The starting design was a nanobody (VHH) that sat against its target, a carrier domain-containing protein from Vibrionaceae, mainly through its CDR3 loop.

Target sequence: MQLITQSKMEAWLLEYLMPTFHQNNLSPNVNTSFDALGLDSMTRVQLVTALEDELGVELDPVLGFEYPTIASLCKQVESMQEA

Starting nanobody: QVQLVESGGGLVQAGDSLRLSCAASGRTDSIKTMAWFRQAPGKEREFVAAINWSTGTTYYADSVRGRFTISKDNAKNTVNLRMNSLKSEDTAIYYCAAAAMALKGNNIPPERMNYWGQGTQVTVSS

Predicted structure:
């Protein structure tokens, strides 16, 4: 089993947010900002918590504000694995 | 570099208790999770227990929950595994491991660990 990869996390988050993309008439895209998806503060915390539980790691919910796209969030989480 | 050294393994009878210790040295400020894994002959290395180094939160594999206790001693940079009510199926090489991420869950993959000890043998005779 490999370490947590950006591409695997991106695929998971695209699926997690698929209904949200559809509700906003947007094609799924890892570079769409969470603002453009209409995610409020509570929803961003829920998103980070869902990722945290999927990956089995503890994540600071502030990550959903500091890294406000699927791509940027996943890149940051991938980088956290390095010693 | 982080070095991990296990101690406390041995031969015991079913029902006995045993305490394993793991001493960490080197750049230990990078460690967020300490864990124990085990490997029985012919089997894959499996998760036993983990502790979040900063919060002290603990996680256990279902097969050991209620029998094993992981704990830490911050002053000595050590983690311990107290094993009670040992069974023959607990026979394995026990490995101390450490990770740079704060991991959680009851089945942490070994691939998430950055550092490994050399292992200590625990043998439980019936």
């Amino acid at each position: 089993m490999q370490l947590i990869t950006q591409s695997k996390m991106e695929a998971w988050l695209l699926e997690y947010l698929m209904p949200t993309f559809h509700q906003n008439n947007l094609s799924p895209n890892v570079n769409t900002s969470f603002d453009a998806l209409g995610l409020d503060s509570m929803t961003r915390v829920q998103l980070v918590t869902a990722l945290e539980d999927e990956l089995g790691v503890e994540l600071d919910p502030v990550l959903g504000f500091e890294y406000p796209t699927i791509a940027s969030l996943c890149k940051q989480v991938e980088s956290m694995q390095e010693a | 570099q982080v070095q991990l050294v296990e101690s406390g393994g041995g031969l015991v009878q079913a029902g006995d208790s045993l305490r394993l210790s793991c001493a960490a040295s080197g750049r230990t400020d990078s460690i967020k999770t300490m864990a124990w894994f085990r490997q029985a002959p012919g089997k894959e290395r499996e998760f036993v227990a983990a502790i979040n180094w900063s919060t002290g939160t603990t996680y256990y594999a279902d097969s050991v929950r209620g029998r094993f206790t992981i704990s830490k001693d911050n002053a000595k940079n050590t983690v311990n595994l107290r094993m009670n009510s040992l069974k023959s199926e607990d026979t394995a090489i026990y490995y101390c491991a450490a990770a740079a991420m704060a991991l959680k869950g009851n089945n942490i993959p070994p691939e998430r660990m950055n550092y490994w000890g050399q292992g200590t043998q625990v043998t439980v005779s019936s």

Every structure and outcome here came from computational prediction, and none from a binding experiment. Residues are numbered sequentially along each chain, not by an antibody scheme.

The middle of CDR3 lay along a target loop, where binder Ala102 and Lys104 made backbone-to-backbone hydrogen bonds with target Glu58 and Gly56, respectively. Lys104 also formed salt bridges with the target's helical Glu52 and Asp53, while Asn52 and Tyr59 of CDR2 hydrogen-bonded to target Glu58. Binder Met101 nestled among target Ile4, Val57, Met80 and Gln81, and binder Arg112 rested on target Ile4 while bonding to the backbone of target Leu55. The binder's Ala100, Asn114 and Tyr115 gathered around the target's C-terminal Ala83. Each step mutated the baseline, meaning the best nanobody up to that point.

The first step, Glu111Tyr/Asn114Arg in CDR3, was predicted to be harmful. Glu111 had only grazed target Leu3, and Asn114 had leaned on target Ala83. With larger side chains at both positions, the model could not place the nanobody reliably, so there were no new contacts to show which mutation was responsible.

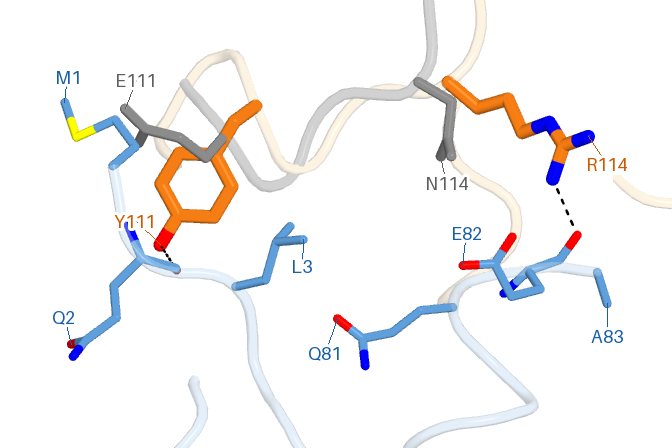
Glu111Tyr/Asn114Arg near target Leu3 and Ala83, with old side chains in gray, new ones in orange and target residues in blue. These views use one predicted model apiece and draw its polar contacts as dashes; the text counts only contacts that most of the models share.

With Ala102Tyr/Arg112Phe, the modelled interface deteriorated. Ala102 had lain against target Glu58, and Arg112 had joined a contact on target Ile4 to a hydrogen bond with the backbone of target Leu55. Phenylalanine can cover a nonpolar surface, but its ring cannot donate such a bond. That loss, or the bulk of tyrosine, may have mattered, although no dependable pose emerged to tell them apart.

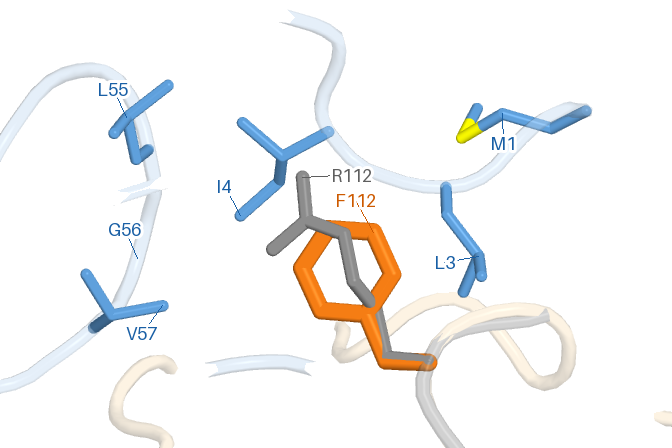
Arg112Phe, with the variant laid onto the earlier design's pose, beside target Ile4 and Leu55.

Asn52Phe/Arg112Tyr made the nanobody less likely to bind, by the model. Aromatic rings replaced the side chains that had hydrogen-bonded to target Glu58 and to the backbone of target Leu55, and the binding geometry became uncertain. Tyrosine has a hydroxyl, but it lacks arginine's charge and flexibility and may have been a poor substitute.

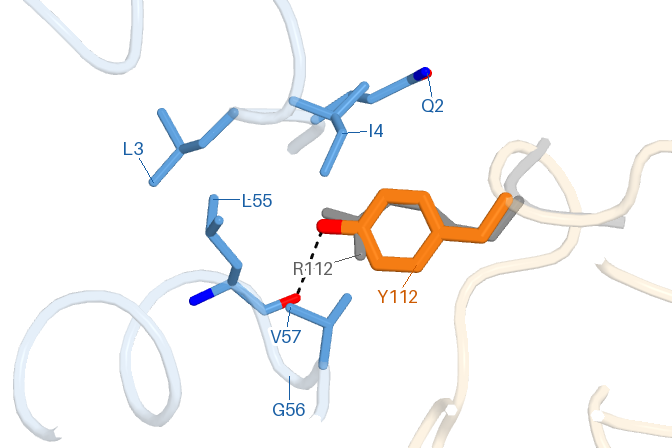
Arg112Tyr near target Gln2, Ile4 and Leu55.

The next step, Tyr59Arg/Ala102Lys, was predicted to be harmless, with no clear gain. Lys102 kept the backbone bond and the packing against target Glu58, whereas Arg59 only brushed that residue where tyrosine had hydrogen-bonded to it. Elsewhere, binder Glu111 gained contact with target Gln2 and binder Met101 lost contact with target Ile4. Neither new positive charge formed a salt bridge, despite the acidic neighbor. The starting design remained the baseline.

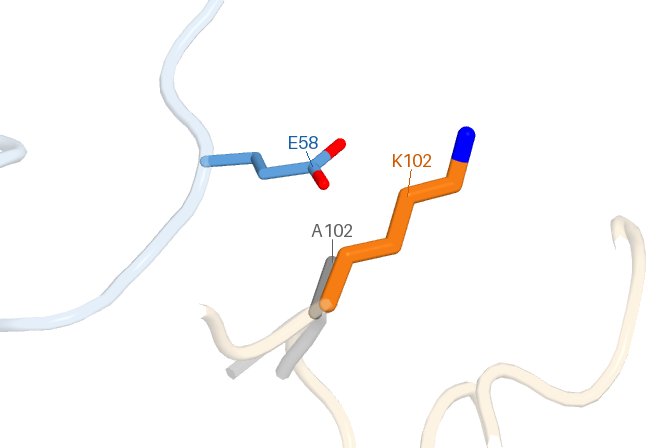
Ala102Lys beside target Glu58.

Ala100Met/Glu111Thr was harmful in the prediction. Ala100 had fitted against target Ala83, while Glu111 had been at the fringe near target Leu3. Methionine may have been too long for the space by the target's C-terminus, but without a trustworthy model of the complex this stayed a guess.

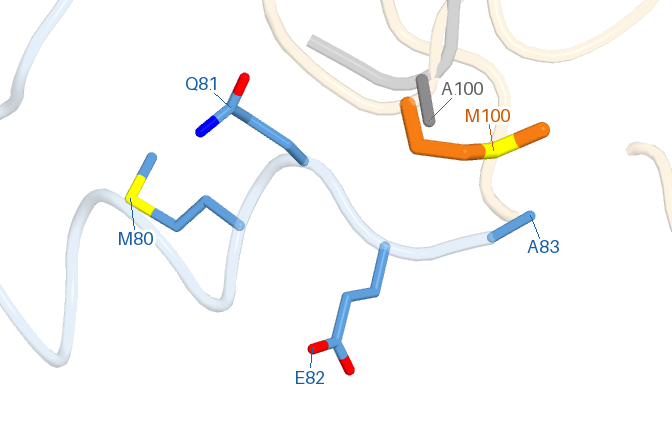
Ala100Met near target Met80 through Ala83.

The modelled interface also deteriorated with Ala100Ser/Leu103Lys. Serine put a hydroxyl where alanine had met target Ala83, and lysine put a charge where leucine had skimmed target Gly56 and Val57. Polar groups may have been ill suited to these largely nonpolar neighbors, though the variant's placement was too uncertain to check.

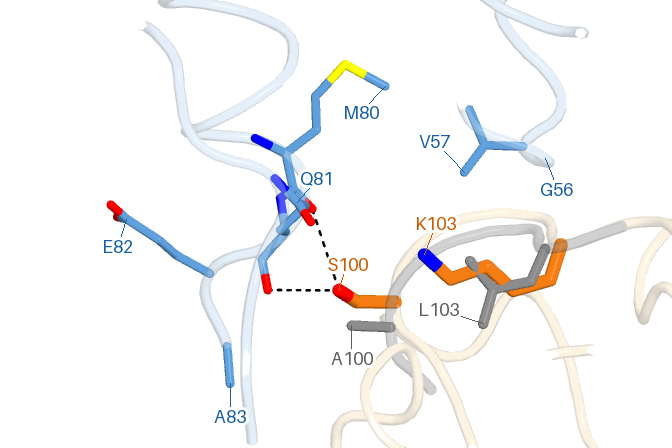
Ala100Ser/Leu103Lys with target Gly56, Val57 and Met80 through Ala83.

By the model, Ala100Val/Leu103Arg left the design less likely to bind. It enlarged the nonpolar side chain facing target Ala83 and brought a positive charge toward target Val57, and no reliable pose resulted. Both lysine and arginine at position 103 had now appeared in poorer variants, which suggested a dislike of positive charge there, but each had come with a change at position 100.

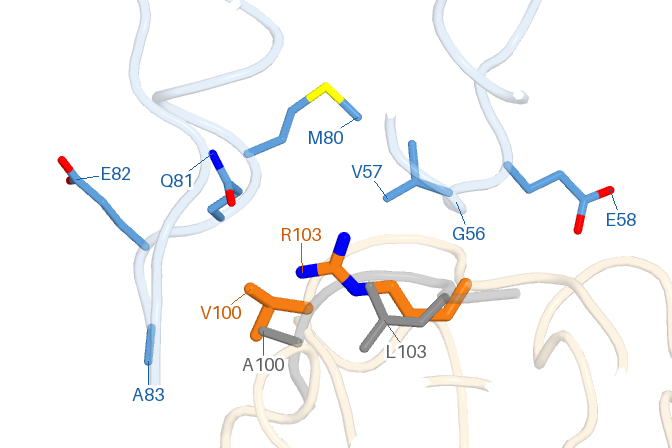
Ala100Val/Leu103Arg near target Val57, Gln81 and Ala83.

Ala100Val/Ala102Gly was predicted to be helpful and became the baseline. Val100 kept the contact with target Ala83 and extended to target Gln81. Gly102 gave up packing on target Glu58 but retained the backbone bond, which needs no side chain, and binder Lys104 now lay against that glutamate too. Valine may have filled spare room while glycine let the loop adjust. Since the same valine had appeared in the previous step, the difference between the outcomes lay in its partner mutations.

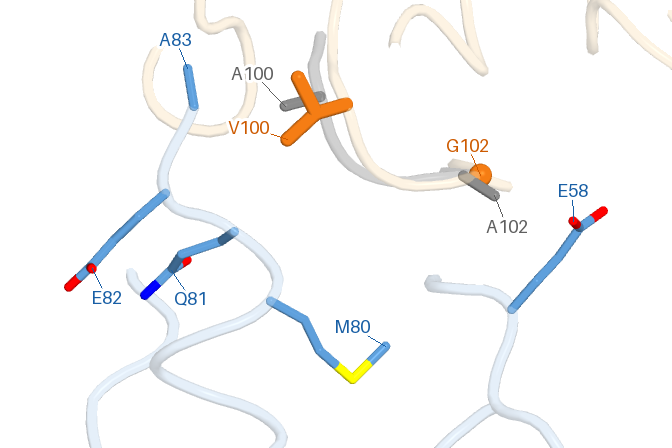
Ala100Val/Ala102Gly near target Glu58, Gln81 and Ala83.

On that baseline, Val100Asn/Asn114Leu caused the modelled interface to deteriorate sharply. Val100 had pressed against target Gln81 and Ala83, but the similarly sized, polar Asn100 hardly reached Ala83. Asn114, which by now hydrogen-bonded to the backbone of target Gln81 as well as touching Ala83, gave way to a leucine with only glancing contacts on target Gln81 and Glu82. The target's C-terminus seemed to favor nonpolar packing from position 100 and a polar partner at 114, and this step had reversed the two.

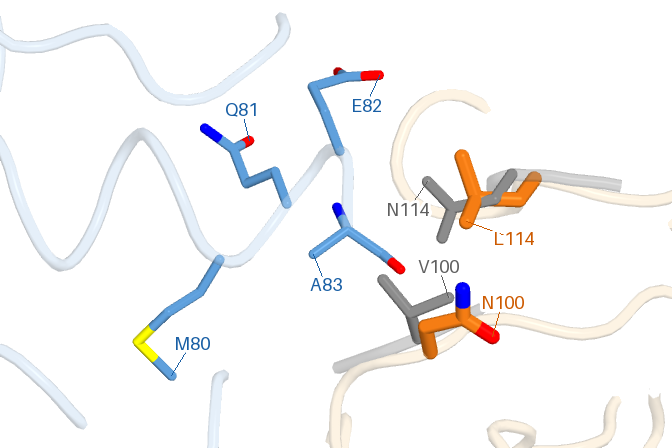
Val100Asn/Asn114Leu beside target Met80 through Ala83.

With Pro109Trp/Glu111Asn, farther along CDR3, the modelled interface improved, and both mutations were carried forward. Proline had rested on target Gln2, and the broad tryptophan ring covered target Met1 as well. Glu111, which in the baseline lay against target Leu3, became an asparagine that hydrogen-bonded to the backbone of target Gln2. An amide can donate a hydrogen bond where a carboxylate cannot, and removing a negative charge may also have suited this acidic target. The share owed to each mutation was unknown.

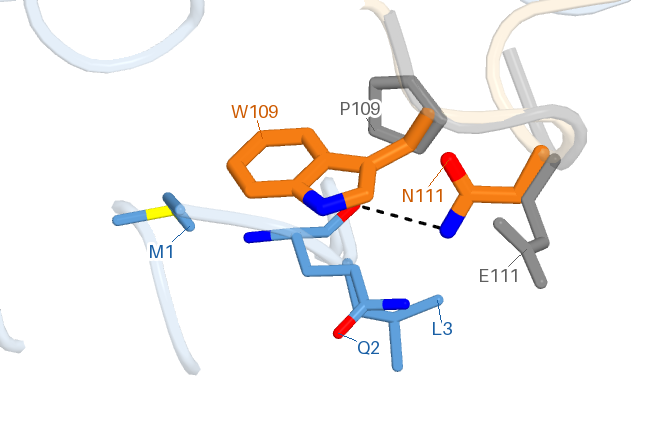
Pro109Trp/Glu111Asn beside target Met1, Gln2 and Leu3.

Gly102Gln/Asn114Tyr was predicted to be very harmful. Gln102 preserved the backbone bond to target Glu58 and added packing there. Tyr114 still touched target Ala83 but lost the bond to the backbone of target Gln81, and binder Tyr115 came away from Ala83. A new contact between binder Val100 and target Glu82 evidently did not compensate. As with leucine at 114, the missing hydrogen bond was a plausible cause, although giving up glycine could also have contributed.

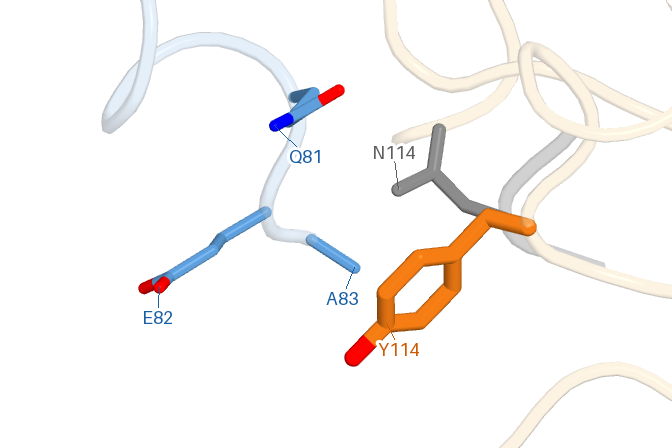
Asn114Tyr near target Gln81, Glu82 and Ala83.

After Met101Phe/Gly102Tyr, the nanobody was far less likely to bind, by the model. Flexible Met101 had fitted among target Val57, Met80 and Gln81, right beside the backbone bond from Gly102 to target Glu58. Adjacent rigid rings may have overfilled this central stretch, but the prediction offered no credible arrangement in which to see it.

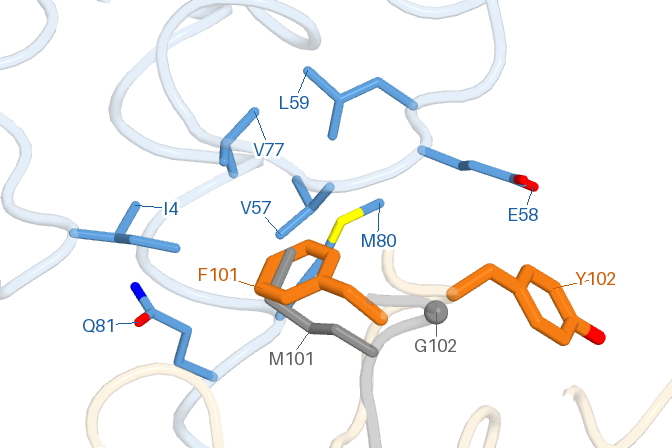
Met101Phe/Gly102Tyr among target Val57, Glu58, Met80 and Gln81.

Trp109Pro/Arg112Met brought a large deterioration in the modelled interface. The restored proline had no consistent contact with the target, where tryptophan had covered target Met1 and Gln2. Met112 still rested on target Ile4, but arginine's hydrogen bonds to the backbone of target Met1, Gln2 and Leu55 were gone, as was the bond from binder Asn111 to target Gln2. Methionine could imitate arginine's nonpolar stem but not its polar head, and together the mutations appeared to release the target's N-terminus.

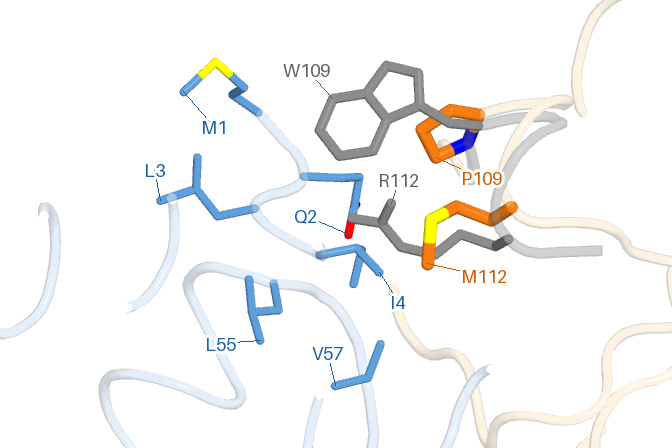
Trp109Pro/Arg112Met near target Met1, Gln2, Ile4 and Leu55.

Gly102Ala/Arg112Met was likewise predicted to be strongly harmful. Trp109 was present this time, yet the model found no convincing pose. Alanine at 102 had supported the backbone bond to target Glu58 in the starting design, so suspicion fell mainly on the loss of arginine's bonds to the target backbone, though that mutation was never tested alone.

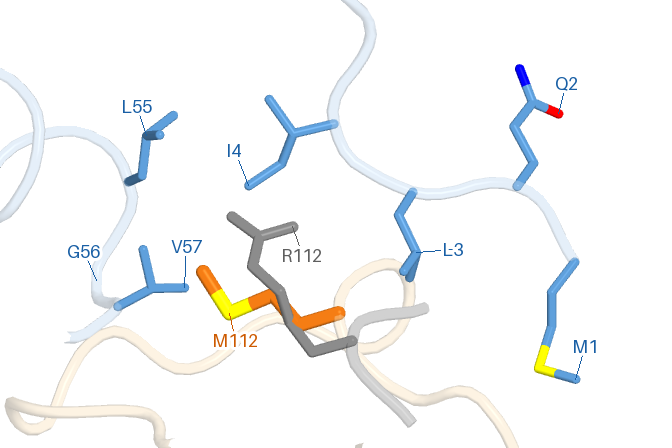
Arg112Met beside target Met1, Gln2, Ile4 and Leu55.

The model made binding much less likely for Asn52Arg/Gly102Asp. Both original residues had hydrogen-bonded to target Glu58. Aspartate at 102 may have been repelled by that glutamate, and arginine, though complementary in charge, may have been too long for asparagine's place in CDR2. The complex was too poorly defined to confirm either idea.

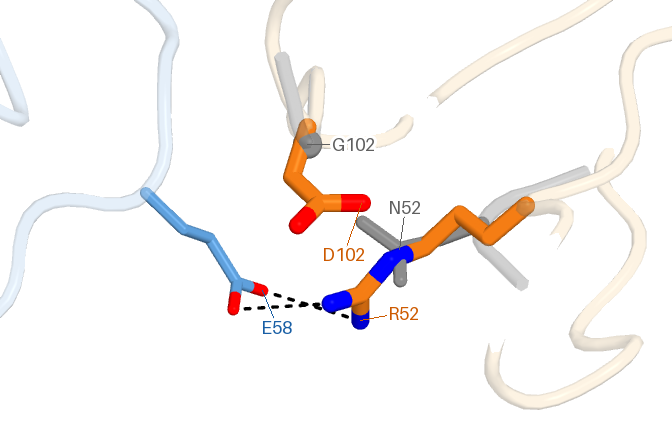
Asn52Arg/Gly102Asp around target Glu58.

Under Asn52Phe/Val100Ile, the modelled interface deteriorated severely. Phenylalanine could not reproduce the hydrogen bond to target Glu58, and isoleucine added bulk where valine had met target Gln81 and Ala83. No new contacts could be read with confidence. Every replacement of binder Asn52 had accompanied a decline, which suggested that its small amide was useful.

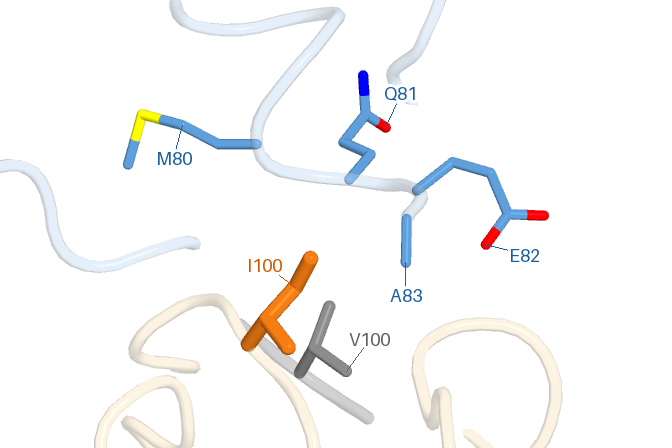
Val100Ile near target Met80 through Ala83.

Leu103Tyr/Asn106Lys, in CDR3, was predicted to be helpful, and both mutations were kept. Tyr103 lay on target Val57, as leucine had in the baseline, and neither residue at 106 made a lasting contact. Binder Lys104 lost its packing on target Val57 and Glu58, and binder Asn111 lost its bond to target Gln2, so the contacts did not explain the gain. A broader ring surface or longer-range attraction between lysine and the acidic target may have played a part.

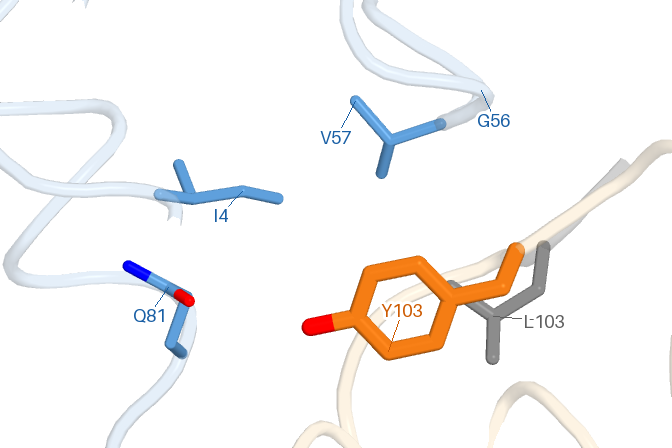
Leu103Tyr with target Ile4, Gly56, Val57 and Gln81.

That variant was the best design overall, carrying Ala100Val/Ala102Gly/Leu103Tyr/Asn106Lys/Pro109Trp/Glu111Asn. By the model it was far more likely to bind than the starting nanobody, although confidence in its predicted interface was only moderate.

Final nanobody: QVQLVESGGGLVQAGDSLRLSCAASGRTDSIKTMAWFRQAPGKEREFVAAINWSTGTTYYADSVRGRFTISKDNAKNTVNLRMNSLKSEDTAIYYCAAAVMGYKGKNIWPNRMNYWGQGTQVTVSS

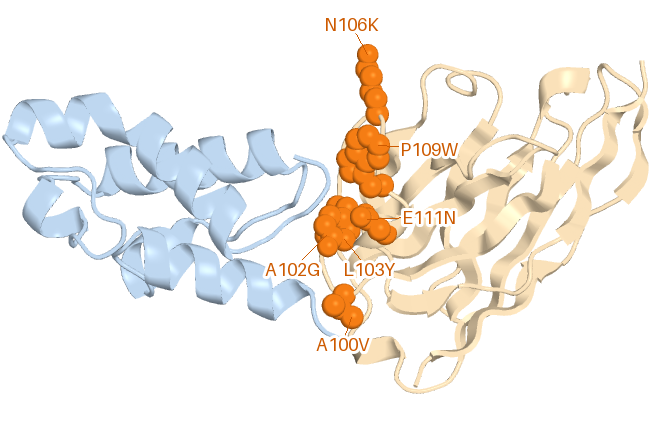
The whole final complex, with the target in pale blue, the binder in pale orange and side chains that differ from the start as orange spheres.

The predictions favored a binder whose CDR3 paired backbone to backbone with the target's Gly56 to Glu58 loop while reaching both ends of the target chain. At the center, that meant flexible, nonpolar Met101, a minimal Gly102 and an uncharged side chain such as Tyr103 over target Val57. Binder Lys104, never mutated, supplied the salt bridges to target Glu52 and Asp53, and binder Asn52 offered a small amide to target Glu58. At the target's C-terminus, the preferred arrangement was a compact nonpolar Val100 and a hydrogen-bonding Asn114, with Tyr115 alongside. At its N-terminus, it was the broad ring of Trp109 and the backbone-binding head of Arg112. Binder Asn111 and Lys106 arrived in favorable pairs but had no steady target contact in the end.

The predictions argued against replacing the binder's hydrogen-bonding side chains at 52, 112 and 114, and against polar or longer residues at 100, aromatic bulk at 101 and 102, an acid at 102, or positive charge at 103. Because mutations always came in pairs, each of these preferences remained an inference, best supported where different pairings pointed the same way.